Interviewer: The target is the coenzyme PQQ synthesis protein D, PqqD, from Nocardia.

Target sequence: MTPKQLADISVALQPHAVCRRTTSGLTMLFDRAKGVMYELNESASAIVELLSTDPMPVGQIVDTLCAQFEAPSEEIAADVQVFVDDFLEAGMLKTS

Starting binder: SKRKFDFRFAVKLEGFYPDFKDKKLRKLVEIIRRMVVRFLKSKSKKEYLEKLLKEIREAKKKTKNKDIRRVLEFYEIVLEDLIENN

Backbone model:
């Protein structure tokens, strides 16, 4: 799948994925099905918070982060792709 | 601000308690993790989670290390979620 084709795909948090912001401003992600807890860094926290209410196309996630982060857009897109792939494999995200 | 993805987006907190010098605190966290799994499998009562929540809140008040407090806060949030949504 090419970057442009992936940009049109929407992703969502699985129903069993609980996201909560801590007092530090970072987000905890909790897999209620398996009892696994994840400590997210700042960029992953931003992605998960965007997905906390509704599915979102990957391209929109990238565009939104580009407005929030001072980094090359191609680096942000690559990092978002890694996040999406990893958490689809982990069973915390789904395509919608 | 300069933000960057880290390939280590998430660290499973199971078994990883760097810099825990307080053995009682480490044991409390291990008990909580085990009881969360038991509760999710319907093998523990909500009242026990409520007791553990009280204990972790007390431990969090006594702990000054920011990294340790962050870990304790994660467990606090998990216990609150399980109690409120079950």
């Amino acid at each position: 799948m090419t970057p442009k084709q992936l940009a049109d795909i929407s992703v969502a948090l699985q129903p069993h994925a609980v996201c909560r912001r801590t007092t530090s401003g970072l987000t905890m992600l909790f897999d209620r099905a398996k009892g696994v807890m994840y400590e997210l860094n700042e960029s992953a926290s931003a992605i998960v918070e965007l997905l906390s209410t509704d599915p979102m196309p990957v391209g929109q996630i990238v565009d939104t982060l580009c407005a929030q982060f001072e980094a090359p857009s191609e680096e942000i897109a690559a990092d978002v792709q890694v996040f999406v792939d990893d958490f689809l494999e982990a069973g915390m995200l789904k395509t919608s | 601000s300069k933000r960057k993805f880290d390939f280590r987006f998430a660290v499973k907190l199971e078994g990883f308690y760097p810099d825990f010098k307080d053995k009682k605190l480490r044991k409390l966290v291990e008990i909580i993790r085990r009881m969360v799994v038991r509760f999710l499998k319907s093998k523990s009562k909500k009242e026990y989670l409520e007791k553990l929540l009280k204990e972790i809140r007390e431990a969090k008040k006594k702990t000054k290390n920011k990294d340790i407090r962050r870990v304790l806060e994660f467990y606090e949030i998990v216990l609150e979620d399980l109690i409120e949504n079950n």

Designer: Every structure and binding outcome here is a prediction from modeling, not a measurement.

Interviewer: The first step is E73D. In the binder's third helix, E73 rests against target T22 and T23, hydrogen bonding to T23, backbone included. How do you rate the substitution?

Designer: Harmful to predicted binding, so the starting design remains the baseline. The complex has no reliable modeled arrangement. Aspartate keeps the charge but is one carbon shorter, and may not reach T23.

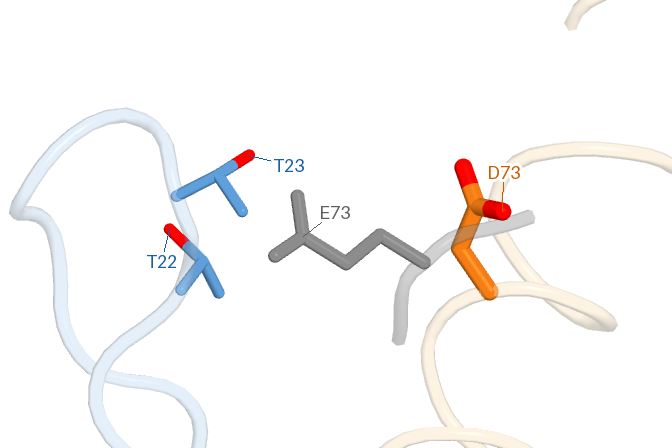
E73D beside target T22 and T23, with the old side chain gray, the new one orange and target residues blue. Here and below, any dashes link polar atoms that lie close in one sampled model; a bond that most other predictions lack is treated as absent in the text.

Interviewer: Binder F9, in a loop, lies against target A44, V82 and F83. Does F9K bring stronger binding?

Designer: No, predicted binding roughly matches the baseline, which stays. Lysine only grazes target N41, while binder K2 and R3 pick up target E70 and Q68. Those contacts may compensate, or the ring may contribute little.

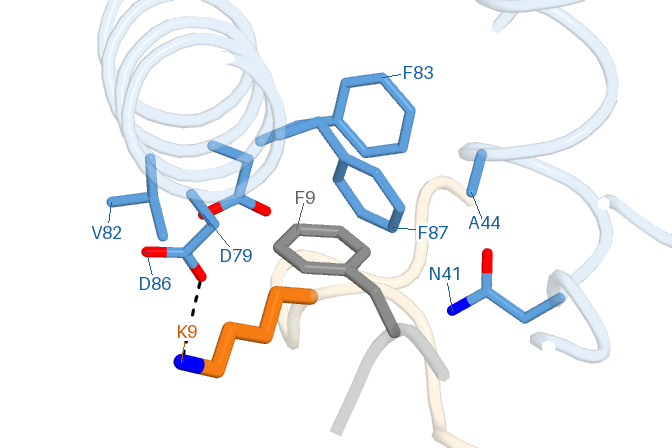
F9K with target N41, A44, V82 and F83.

Interviewer: Binder N85, just past the third helix, brushes target R20 and R32. Is binding worse or better with N85W?

Designer: Far better in the prediction, and it becomes the baseline. Tryptophan settles against R32. Its broad ring probably covers the arginine's aliphatic stem and flat charged tip in a way that a small amide cannot.

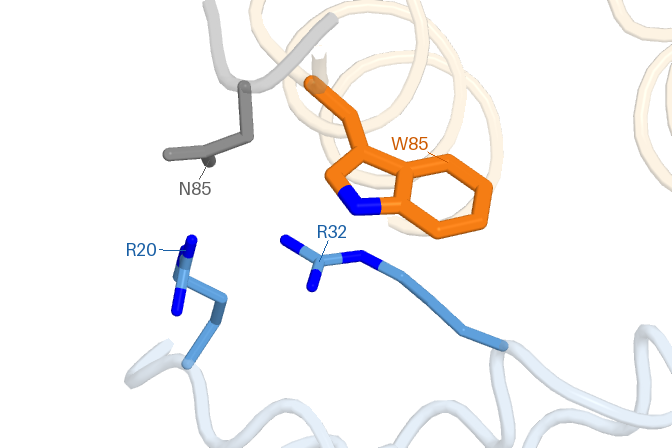
N85W with target R20 and R32.

Interviewer: Loop residue K2 of the binder skims target E70. Following K2N, how does binding compare with the baseline?

Designer: It is predicted to be comparable, so K2 stays. Asparagine finds no lasting partner, which suggests that the fleeting approach to the glutamate is worth little.

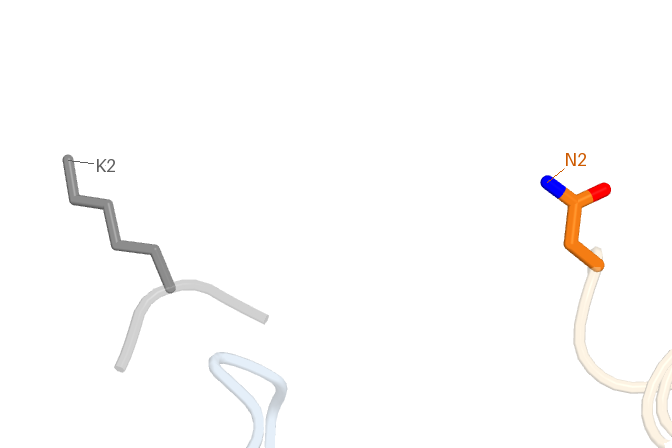
K2N, with the old binder overlaid on the new pose and no target residue near enough to draw.

Interviewer: Binder L13, in a loop, lightly touches target M37 and Y38. Does the L13Q variant hold on more tightly?

Designer: Seemingly not; its predicted grip loosens, and we keep leucine. Yet glutamine lies against M37 and forms a backbone hydrogen bond with it, so the contacts don't explain the loss. A polar side chain may simply suit this nonpolar neighbor less well.

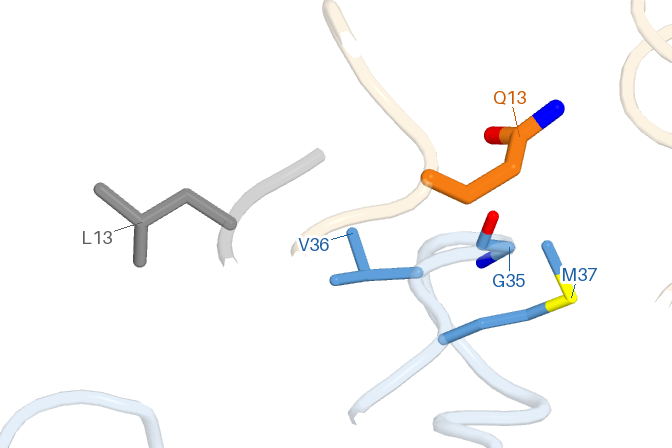
L13Q near target G35, V36 and M37, with the old binder overlaid on the new pose.

Interviewer: In the binder's third helix, L82 sits against target F30. Is L82R a help, a hindrance or neither?

Designer: A major hindrance to predicted binding, and it is discarded. The model cannot place the binder with confidence. Arginine probably disrupts a hydrophobic contact, and its charge may be unwelcome near the target's own arginines.

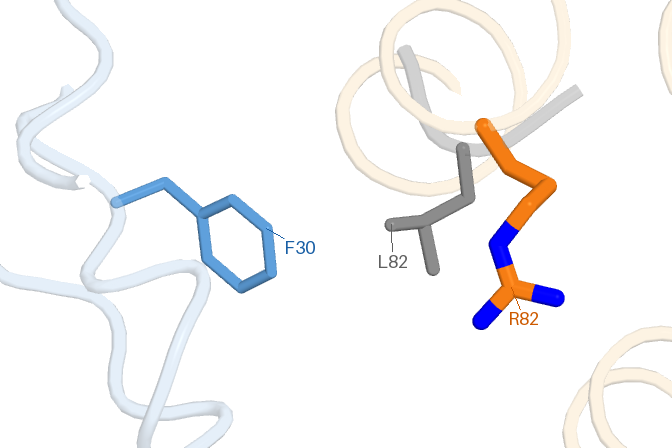
L82R beside target F30.

Interviewer: In the current baseline, binder F9 only grazes target N41. How do you rate F9L?

Designer: Neutral, by the prediction, so F9 stays. Leucine nestles against target S43, A44, D79 and F83, and its backbone bonds to N41. Binder A10 and K12 also reach target F87 and V36. The richer interface brings no computed gain, so contacts alone are a poor guide here.

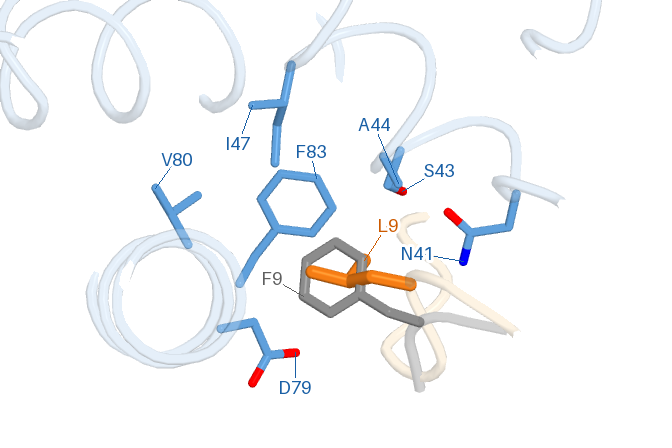
F9L with target N41, S43, A44, D79 and F83.

Interviewer: Binder E73 still touches target T22 and hydrogen bonds to T23. Does E73N strengthen binding?

Designer: No, predicted binding weakens sharply, and the baseline stands. Again no trustworthy pose emerges. Asparagine is short like aspartate and also uncharged, so reach probably matters, and perhaps the carboxylate too.

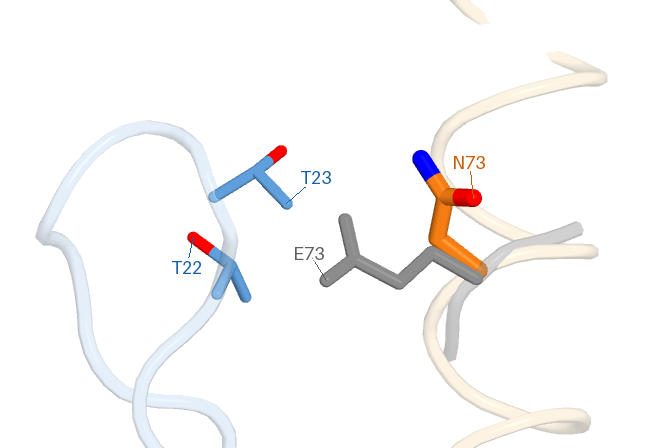
E73N beside target T22 and T23.

Interviewer: Binder L82 still leans on target F30. Is binding worse or better with L82T?

Designer: Worse in the model, so leucine remains. Threonine leaves F30 and just brushes R32. The binder shifts, gaining backbone bonds to target N41 and M37, while its R70 and F74 lose packing with target E39, and its I77 with M28. Taken with the arginine result, this suggests F30 needs a sizable nonpolar partner.

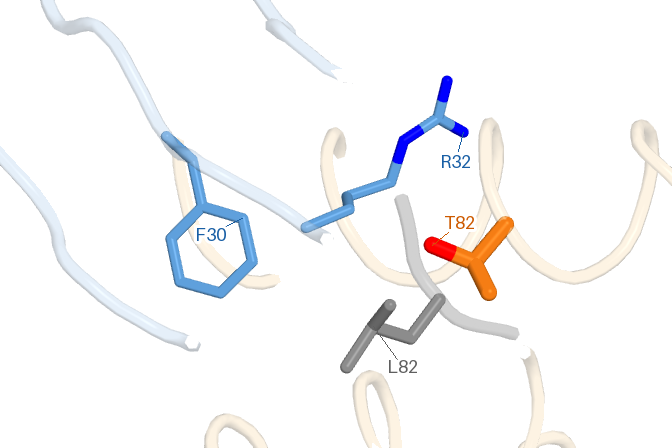
L82T with target F30 and R32.

Interviewer: Binder F5, in a loop, contacts target S43, F69, I76 and D79. Following F5V, how does binding compare?

Designer: It is expected to be about the same, and F5 stays. Valine only skims target A71 and D79, but the pose shifts, bringing binder A10, K12 and L13 to target Y38, V36 and M37. That may offset the lost ring.

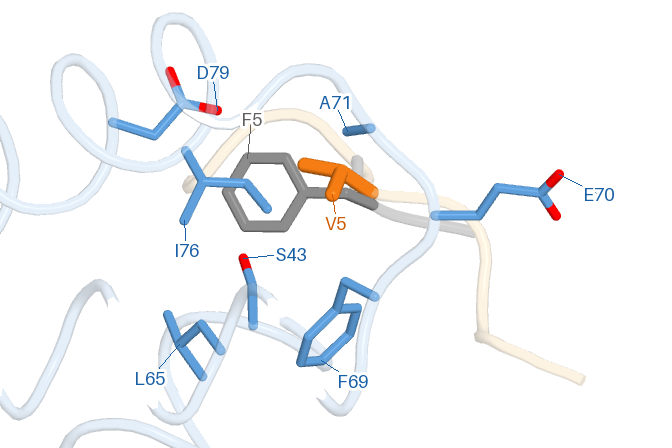
F5V with target S43, F69, A71, I76 and D79.

Interviewer: Binder F74, in the third helix, presses on target T22, M28, M37 and E39. Does the F74I variant hold on more tightly?

Designer: Seemingly yes, with a large predicted gain, and it joins N85W in the baseline. Isoleucine keeps only M28 and E39. Binder R70 loses packing with E39, and V78 with M28. However, binder F9 gains a backbone bond to target N41, A10 meets F87, and K12 meets V36. A smaller hydrophobic side chain may let the binder seat better, though similar gains appear in variants that don't improve.

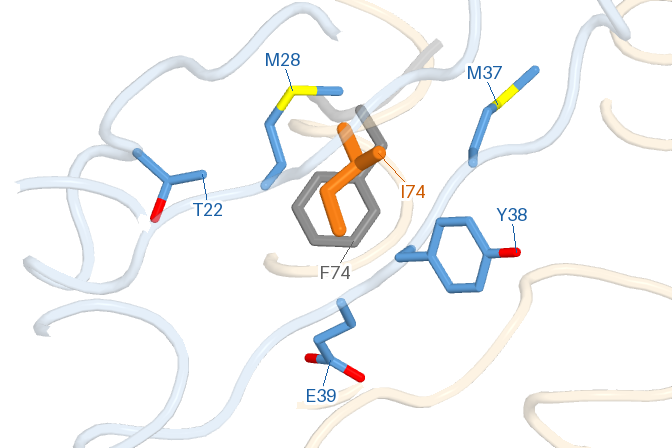
F74I with target T22, M28, M37 and E39.

Interviewer: Binder F9 now contacts target S43, A44 and D79, with that backbone bond to N41. What is your verdict on F9L in this setting?

Designer: Neither help nor hindrance in the prediction, so F9 is retained. Leucine lies against target V82 and F83 instead. With lysine tolerated earlier too, this position seems undemanding about its side chain.

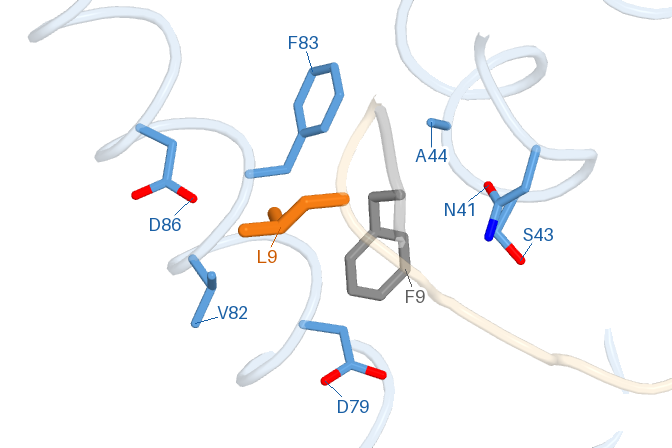
F9L with target N41, S43, A44, D79, V82 and F83.

Interviewer: Binder I83, in the third helix, has no persistent target contact. How do you rate I83V?

Designer: Most likely neutral for predicted binding, and it isn't carried forward. Valine also stays clear of the target, and losing one carbon presumably disturbs the helix little.

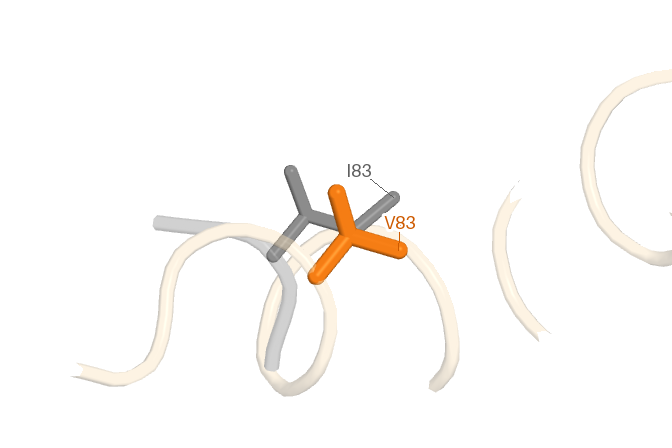
I83V, with no target residue near enough to draw.

Interviewer: In the same helix, binder Y75 rests on target M37. Does Y75L bring stronger binding?

Designer: No, predicted binding falls steeply, so tyrosine stays. Leucine still touches M37, and binder R33 gains contact there, as F5 does with target L65. But binder V36 loses M37, F9 loses target S43, and R70 loses S24. The aromatic ring may suit the methionine's sulfur, and may also brace the surrounding interface.

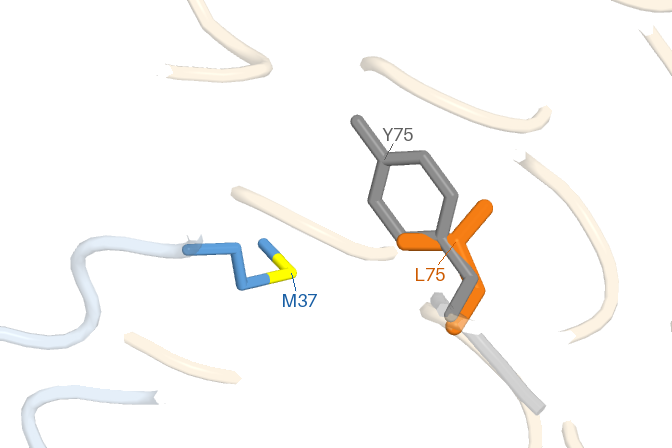
Y75L beside target M37.

Interviewer: K12, on the binder's strand, lies across target V36 and Y38. Is binding worse or better with K12R?

Designer: Neither; the prediction is essentially unchanged, and lysine stays. Arginine touches the same residues, probably because either long side chain can stretch across them.

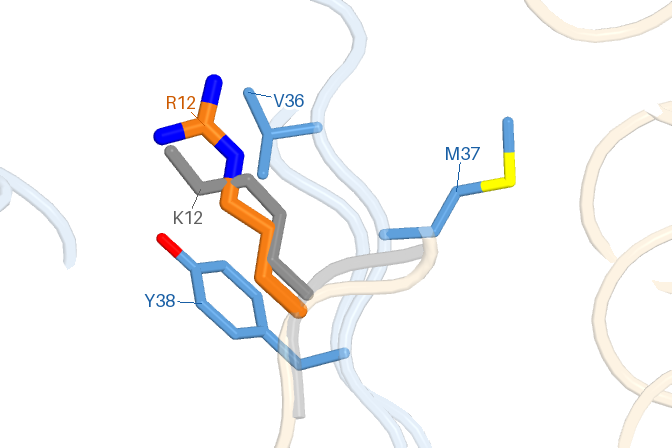
K12R with target V36, M37 and Y38.

Interviewer: Binder P18, in a loop, makes no sustained target contact. Following P18G, how does binding compare with the baseline?

Designer: It is predicted to be worse, so proline stays. Glycine makes no lasting contact either, but neighboring Y17 loses its hydrogen bond to target E39, and binder F9 loses S43. Proline's rigidity probably holds Y17 in position, whereas glycine lets the loop wander.

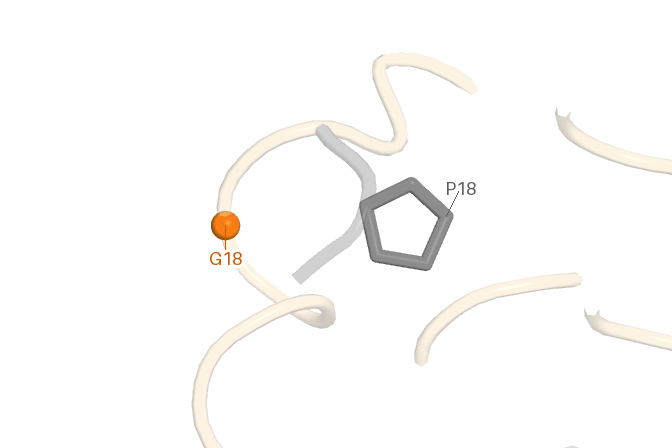
P18G, with the old binder overlaid on the new pose and no target residue near enough to draw.

Interviewer: Which design comes out best overall?

Designer: The one carrying N85W and F74I. It has a confidently modeled interface and is predicted to bind far better than the starting design.

Final binder: SKRKFDFRFAVKLEGFYPDFKDKKLRKLVEIIRRMVVRFLKSKSKKEYLEKLLKEIREAKKKTKNKDIRRVLEIYEIVLEDLIEWN

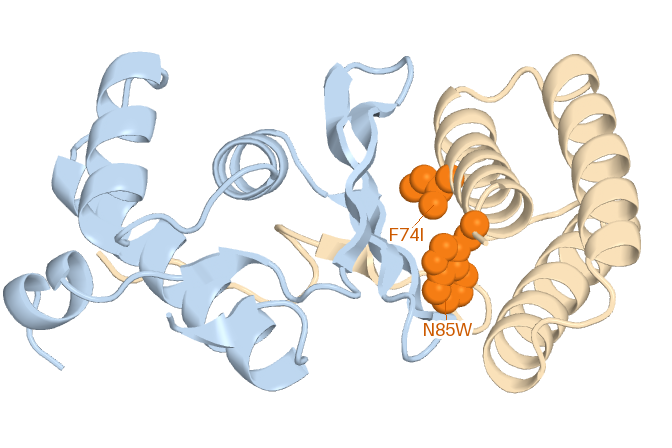
The final complex, with the target pale blue, the binder pale orange and the substituted side chains I74 and W85 as orange spheres.

Interviewer: What does this target want from a binder?

Designer: The predictions favor a helix laid across the target's strands, with hydrophobic side chains covering M28, F30 and M37. On the binder, that means isoleucine over phenylalanine at 74, tyrosine at 75 and leucine at 82, alongside the untested I77 and V78. They also favor a full-length glutamate at 73 for target T23, and tryptophan at 85 against target R32.

Around that core, the model shows salt bridges from binder R70 to target E39, and from binder D81 to target R20 and R32. Binder F9, V11 and L13 form backbone bonds with target N41, E39 and M37. These pairings are not tested on their own.

Binder positions 2, 5, 9, 12 and 83 tolerate the substitutions tried. The predictions argue against shortening E73, putting a charged or small polar residue at 82, replacing the ring at 75 with leucine, making L13 polar, or loosening the loop at P18.